A surface crowded with lysine, arginine and glutamate asks a binder to recognize groups that are already well solvated, and to approach one charge without being repelled by its neighbor. The site considered here, on a DNA-binding helix-turn-helix protein from Eubacteriales, posed this problem to an antibody Fv. All structures were modeled, and every effect on binding is a prediction rather than a measurement.

The target sequence was: METINERIAWCIKDAGIKKAEFARRLNLSQPFVSELCSGKNNPSDRTIADICREFNISELWLRTGEGEPHIQRDEDEEFLEVMEQIHMSDDDLIKRIIKAYWFMEDDEKAAIRKLIDGFTKK

The starting Fv was: VH: EVQLVESGGGLVQPGRSLRLSCTASGFTFSKYFMDWVRQAPGKGLEWVAEIMSEKYNYHTEYAESVKGRFTISRDDSKSIVYLQMNSLRTEDTALYYCTRLQQGRGRYSSYRGMGVWGKGTTVTVSS VL: DIQMTQSPSSVSASVGDRVTITCRASQSDFVIVNWYQQKPGKAPKLLIYKDDILQSGVPSRFSGSGSGTDFTLTISSLQPEDFASYFCQQDWDDPSTFGGGTKVEME

The predicted pose of the binder on its target:
């Protein structure tokens, strides 16, 4: 991908969404997003920052094509995002499992931890 | 169990109106985008309309063939999506499916794709 | 609008055959293609989304590939339950559009 416009189009496809949804997430119009993708218009610095924040895109890569497109996050950031997704999910079972473990006494937690370590082939 | 159940289909004359309903259950309805897709007898699939969630201010999109005549709406408190069909034409004759968009997994992507479908409701427009 | 030209319109095949179905988008670049299976009297079922990602519960004999304007659904070893119609869908730009369908039927 040789242009910022092509990299923006790639971001939409990588996210797996329509241009209309990309526009709504960034509070932009769909015609403007189409212009960004086609090269008829270029993104402002504000639009670049918004894309990078909303879709976890490296600003260096978006501007220049250098490096990897996605920012690597540490394990704590990844954990917090997974917990947010669980909170928003329809999966009541995982929520019940988390609560049940959290309120266990320490010896019960230790027993569960040993059981799970056995499943993961140490 | 995730379910979508359409209703409100029937036989109507050209120029008349009909409202389809789709009742959703088994998931947090308010967070999903919902679509209508139709299939004329013996024909392929045609996307009709989409309504986004409250996060996106219930933004709607329509196929050009129905724009100005059809209105998609939703009631999150009842878990129902509607399709108001005005000025019906014979070419609107089809089985109308309610669909739920598939949300992506993981933090880095959302995926489209109509992962849940109802059984459909038949609309016949003829004299 | 992006139109999806799907081919062939039908294919006769036997259990165990490799079946390949193609879709071509009328406009280049960055379309997202989903694939659906539909049996007579039933609603469509999502098989593959975002070109090549298998939907949960779909057998691994199904695969998607492609880029640009040319996309392919492959059934590596046809099973009796795979006799059905198949549709591609682009879901990149509004309006979302489907291919005309491919009927896979027993030889």
């Amino acid at each position: 991908m040789e242009t910022i416009n092509e990299r923006i189009a790639w971001c939409i496809k990588d996210a797996g969404i329509k241009k209309a949804e990309f526009a709504r997430r960034l509070n932009l119009s769909q015609p403007f997003v189409s212009e960004l993708c086609s090269g008829k218009n270029n993104p402002s610095d504000r639009t670049i920052a918004d894309i990078c924040r909303e879709f976890n895109i490296s600003e260096l890569w978006l501007r220049t094509g250098e490096g990897e497109p996605h920012i690597q996050r540490d394990e704590d950031e990844e954990f917090l995002e997974v917990m947010e997704q669980i909170h928003m999910s329809d999966d009541d079972l995982i929520k019940r499992i988390i609560k049940a473990y959290w309120f266990m006494e320490d010896d019960e937690k230790a027993a569960i931890r040993k059981l799970i370590d056995g499943f993961t082939k140490k | 169990e995730v379910q979508l159940v359409e209703s409100g289909g029937g036989l109507v004359q050209p120029g008349r109106s009909l409202r389809l309903s789709c009742t959703a259950s088994g998931f947090t309805f308010s967070k999903y985008f919902m679509d209508w897709v139709r299939q004329a007898p013996g024909k392929g699939l045609e996307w009709v309309a989409e309504i986004m969630s409250e996060k996106y201010n219930y933004h709607t999109e329509y196929a050009e063939s129905v724009k100005g005549r059809f209105t998609i709406s939703r009631d999150d408190s009842k878990s129902i999506v509607y399709l108001q069909m005005n000025s019906l034409r014979t070419e609107d004759t089809a089985l109308y499916y309610c669909t739920r968009l598939q949300q992506g997994r993981g933090r880095y992507s959302s995926y489209r794709g109509m992962g849940v479908w109802g059984k459909g409701t038949t609309v016949t427009v003829s004299s | 609008d992006i139109q999806m030209t799907q081919s062939p319109s039908s294919v006769s095949a036997s259990v165990g055959d490799r079946v390949t179905i193609t879709c071509r988008a009328s406009q280049s670049d960055f379309v997202i293609v989903n694939w659906y299976q539909q049996k007579p009297g039933k609603a469509p079922k999502l098989l593959i989304y975002k070109d090549d990602i298998l939907q949960s519960g779909v057998p691994s004999r199904f695969s998607g590939s492609g880029s640009g304007t040319d996309f392919t659904l492959t059934i590596s070893s046809l099973q009796p339950e795979d006799f059905a119609s198949y549709f591609c869908q682009q879901d990149w730009d509004d309006p979302s559009t489907f291919g005309g369908g491919t009927k896979v039927e027993m030889e």

Heavy- and light-chain residues carry the prefixes H: and L:, and target residues carry none. Numbering is sequential along each chain. Each design was made from, and compared with, the best so far, termed the reference.

The H:Tyr111→Gln mutation in CDR-H3 left the predicted affinity about the same. The tyrosine had only grazed Ala15 and Gly16, and the glutamine was just as loosely associated with Lys18 and Met88. The starting Fv remained the reference.

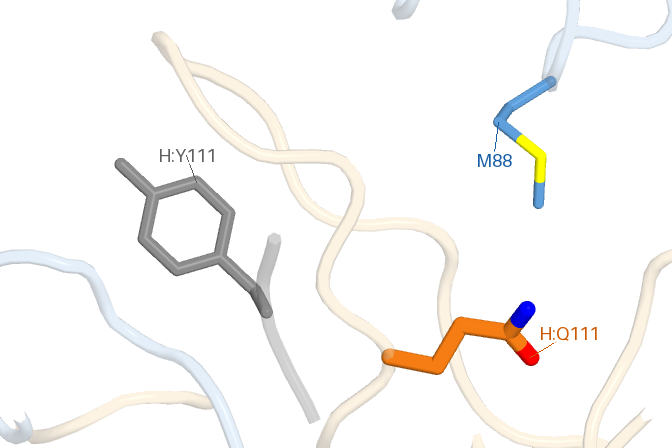
H:Tyr111→Gln near Met88, with the old binder laid onto the new pose, the old side chain in gray, the new in orange and the target in blue. Only one of the repeated predictions is pictured each time, with dashes for its possible hydrogen bonds; only those that persist from model to model count as bonds in the text.

In the same loop, H:Leu101→Glu lowered predicted binding. The leucine had no persistent target contact and the mutant could not be placed reliably, so the contacts did not explain the loss.

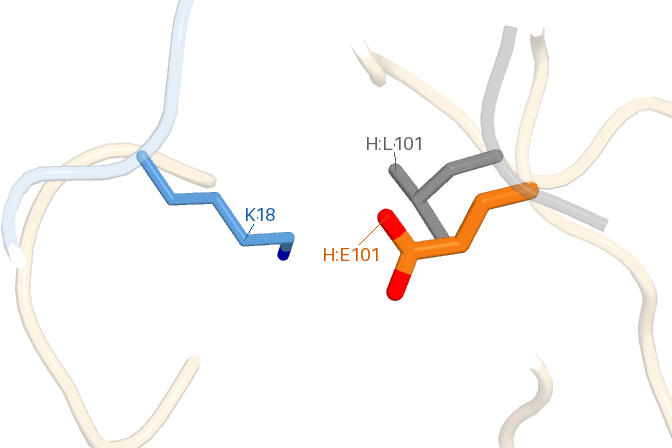
H:Leu101→Glu, shown with Lys18.

The L:Ile32→Pro design was predicted to be an impaired binder. This CDR-L1 isoleucine had rested against Lys13 and Gly16. Proline may have removed that packing or distorted the loop, although no dependable model of the complex emerged.

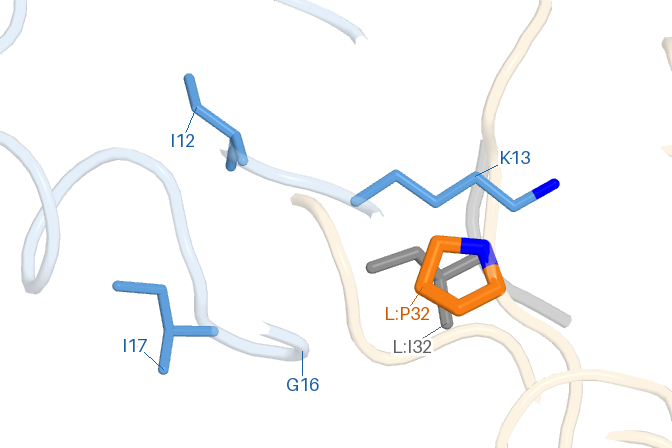
L:Ile32→Pro with Ile12, Lys13, Gly16 and Ile17.

With H:Phe33→Lys in CDR-H1, computed affinity fell relative to the reference. The ring had lain against Glu21, and the mutant had no well-defined binding mode. Although lysine could in principle pair with glutamate, the aromatic surface was apparently worth more.

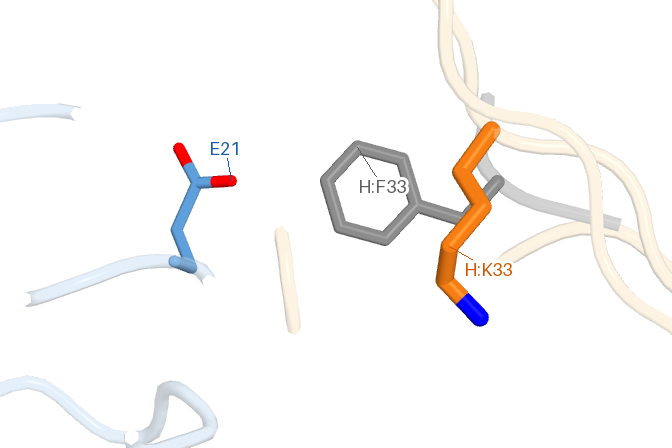
H:Phe33→Lys beside Glu21.

The predicted outcome for H:Arg112→Val in CDR-H3 was a gain. Arginine had made a backbone hydrogen bond with Gly16, a salt bridge with Glu21 and packing contacts with Ile17 and Lys18, whereas valine merely brushed Gly16 and Lys18. However, the arginine had also held its positive charge close to Lys18. Relief of that repulsion may have outweighed the lost contacts, particularly as Glu21 gained a hydrogen bond from H:Tyr56. This design became the reference.

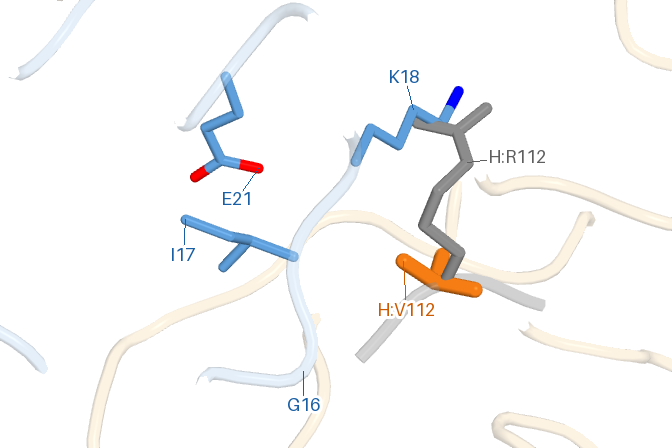
H:Arg112→Val with Gly16, Ile17, Lys18 and Glu21.

The L:Asp93→Trp mutation in CDR-L3 greatly decreased predicted affinity. Aspartate had lain along Lys19, forming a salt bridge with it and a hydrogen bond with Gln30. The mutant's placement was uncertain, but a bulky, neutral indole could not have preserved the ion pair.

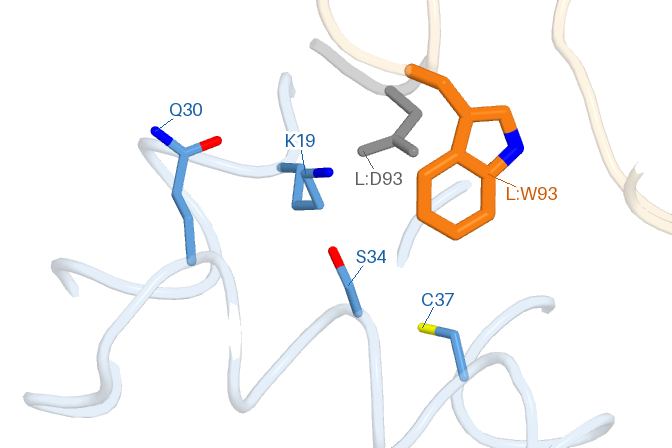
L:Asp93→Trp with Lys19, Gln30, Ser34 and Cys37.

Together, L:Asp51→Arg and L:Asp91→Arg sharply lowered predicted binding. These aspartates, in CDR-L2 and CDR-L3, had formed salt bridges with Lys13 and Lys18, respectively. Reversing their charges presumably turned attraction into repulsion, though no reliable complex was obtained and the two effects could not be separated.

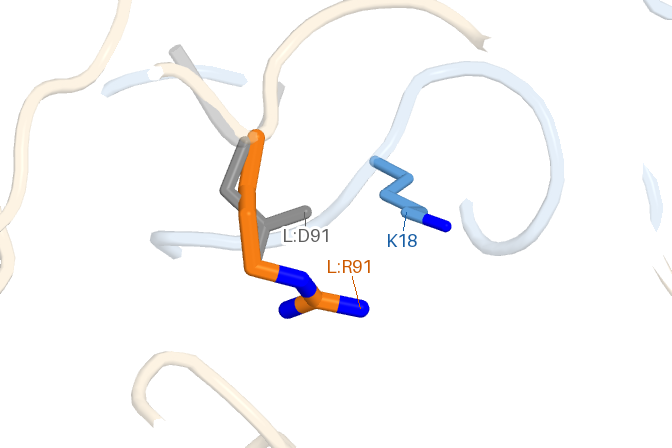
L:Asp91→Arg, one of the paired mutations, with Lys18.

Made on the reference containing H:Val112, H:Tyr111→Gln was predicted to give an improved binder. The tyrosine had only skimmed Lys18, Glu21 and Met88, while the glutamine hydrogen-bonded to Glu21 through its backbone, and H:Phe33 regained its packing there. The same mutation had been neutral beside H:Arg112, which suggests that replacing the arginine let the loop approach Glu21 differently. The glutamine was carried forward.

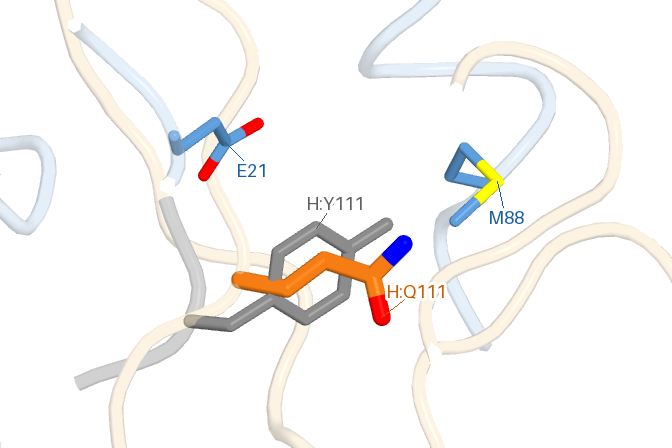
H:Tyr111→Gln with Glu21 and Met88.

With H:Tyr108→Phe and L:Asp29→Lys combined, computed affinity rose above that of the reference. In CDR-H3, phenylalanine kept the packing against Ala15, Phe55 and Arg73 but gave up hydrogen bonds to Asn56, Arg73 and the Phe55 backbone. Neither residue at the CDR-L1 position touched the target consistently, although elsewhere L:Asp93 gained a hydrogen bond to Ser34. The contacts gave no clear reason for the improvement, and neither mutation could be credited alone. Both entered the reference.

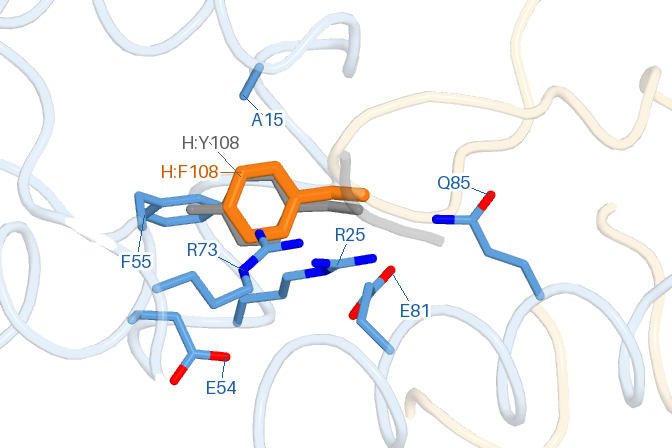
H:Tyr108→Phe among target residues including Ala15, Phe55 and Arg73.

The predicted outcome for H:Ser110→Ile was a large loss. This CDR-H3 serine had hydrogen-bonded to the Gly16 backbone while sitting against Ile17. Isoleucine made only glancing contact with Gly16, Ile17 and Glu21, and H:Arg107 and H:Phe108 lost contacts with Arg73. A branched side chain lacking a hydroxyl probably suited this close approach to the target's backbone poorly.

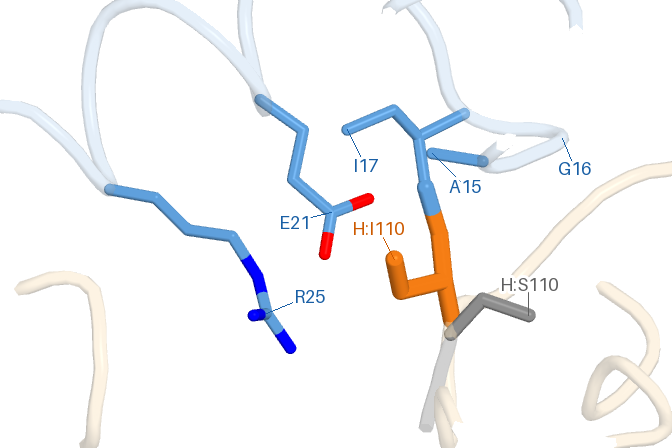
H:Ser110→Ile with Ala15, Gly16, Ile17, Glu21 and Arg25.

The H:Ser110→His mutation also decreased predicted affinity severely. Histidine leaned against Glu21 and retained neither of the serine's contacts, while H:Arg107 lost its salt bridge with Asp14. The ability to form hydrogen bonds seemed insufficient in a side chain this large.

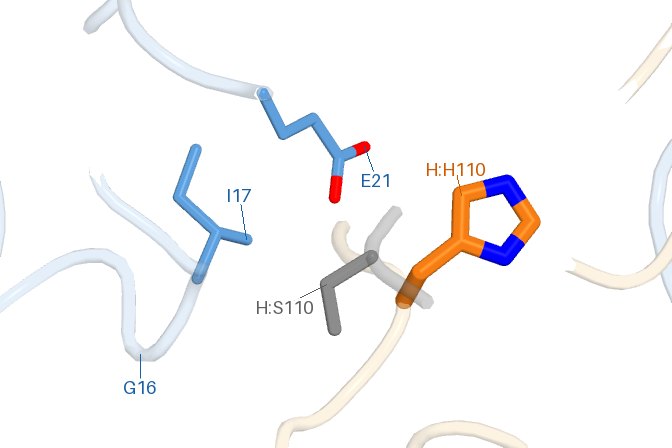
H:Ser110→His with Gly16, Ile17 and Glu21.

In CDR-H2, H:Glu50→Trp together with H:Tyr56→Arg lowered predicted binding. Tryptophan replaced a salt bridge to Lys18 with packing against Lys18 and Ala20. Arginine exchanged the tyrosine's hydrogen bonds to Glu21 and Arg25 for a salt bridge to Glu21, bringing its charge close to Arg25. Either the lost ion pair or the new repulsion could have been responsible.

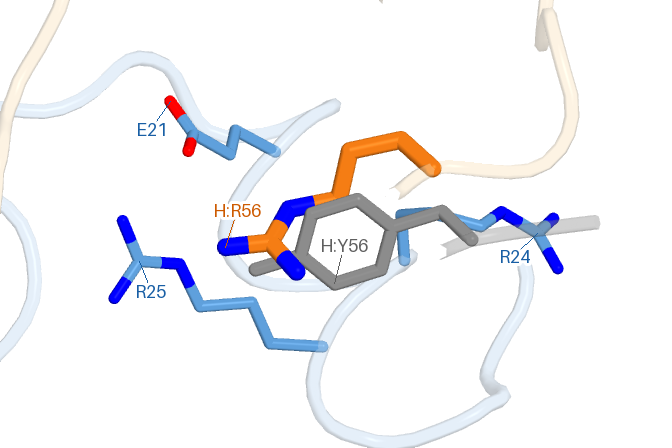
H:Tyr56→Arg, one of the paired mutations, with Glu21, Arg24 and Arg25.

The H:Gln103→Pro design was predicted to be a weaker binder. Both residues contacted Met88, but farther along CDR-H3, H:Ser109 lost its hydrogen bonds to Arg25 and H:Phe108 traded packing against Arg73 for a backbone hydrogen bond to Arg25. Proline's restricted backbone may therefore have acted by reshaping the loop.

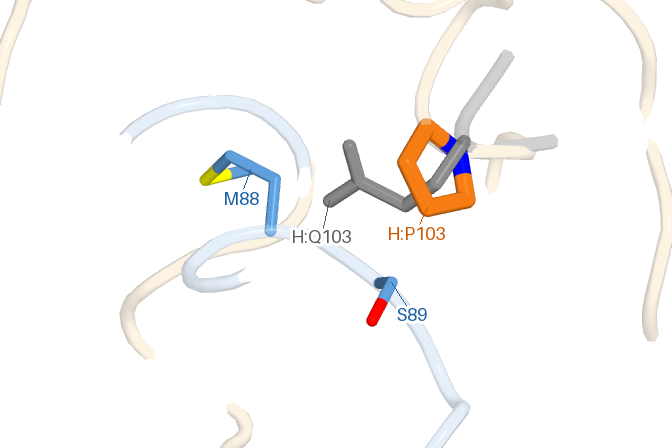
H:Gln103→Pro with Met88 and Ser89.

With H:Ser110→Asp, computed affinity fell far below that of the reference. Aspartate stayed against Ile17 but lost the hydrogen bond to Gly16, and H:Arg107 lost contacts with His70 and Arg73. All three replacements for the serine thus lacked the Gly16 bond and disturbed other CDR-H3 contacts, suggesting that its small hydroxyl side chain helped to anchor the loop.

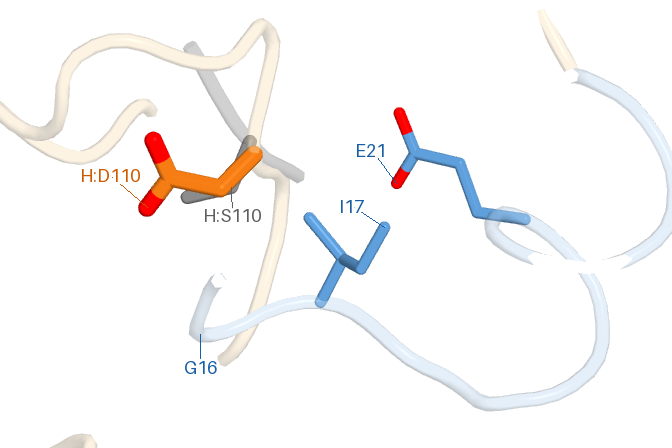
H:Ser110→Asp with Gly16, Ile17 and Glu21.

The best design combined H:Tyr108→Phe, H:Tyr111→Gln, H:Arg112→Val and L:Asp29→Lys. It was predicted to bind far better than the starting Fv, with an interface modeled at moderate confidence.

Its sequence was: VH: EVQLVESGGGLVQPGRSLRLSCTASGFTFSKYFMDWVRQAPGKGLEWVAEIMSEKYNYHTEYAESVKGRFTISRDDSKSIVYLQMNSLRTEDTALYYCTRLQQGRGRFSSQVGMGVWGKGTTVTVSS VL: DIQMTQSPSSVSASVGDRVTITCRASQSKFVIVNWYQQKPGKAPKLLIYKDDILQSGVPSRFSGSGSGTDFTLTISSLQPEDFASYFCQQDWDDPSTFGGGTKVEME

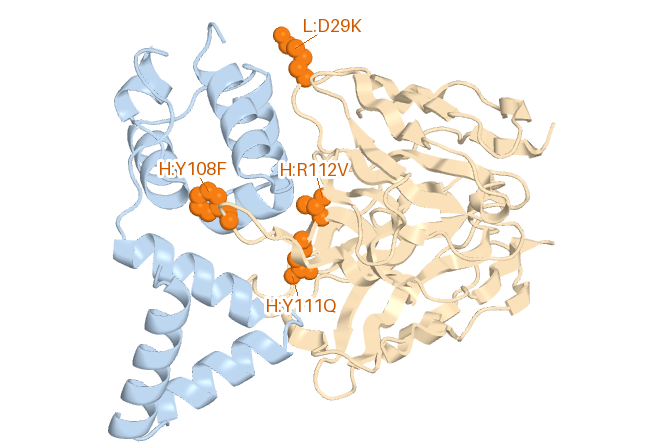
The whole complex, with the target in pale blue, the binder in pale orange and the side chains that differ from the start as orange spheres.

Overall, the predictions favored a binder that met the target's lysines with carboxylates: L:Asp51 at Lys13, L:Asp91 and H:Glu50 at Lys18, and L:Asp93 at Lys19, although only the last was varied alone. Around Gly16 and Ile17 they favored uncharged side chains, with aliphatic packing from L:Ile32 and H:Val112 and, especially, the small hydroxyl group of H:Ser110. Aromatic rings at H:Phe33, H:Tyr56 and H:Phe108 supplied further packing, and H:Gln111 helped once valine stood beside it. The changes to avoid were loss of the acidic partners, positive charge near Lys18 or Arg25 even where Glu21 offered a salt bridge, larger residues in place of H:Ser110, a carboxylate in place of H:Leu101, and proline at either loop position tested.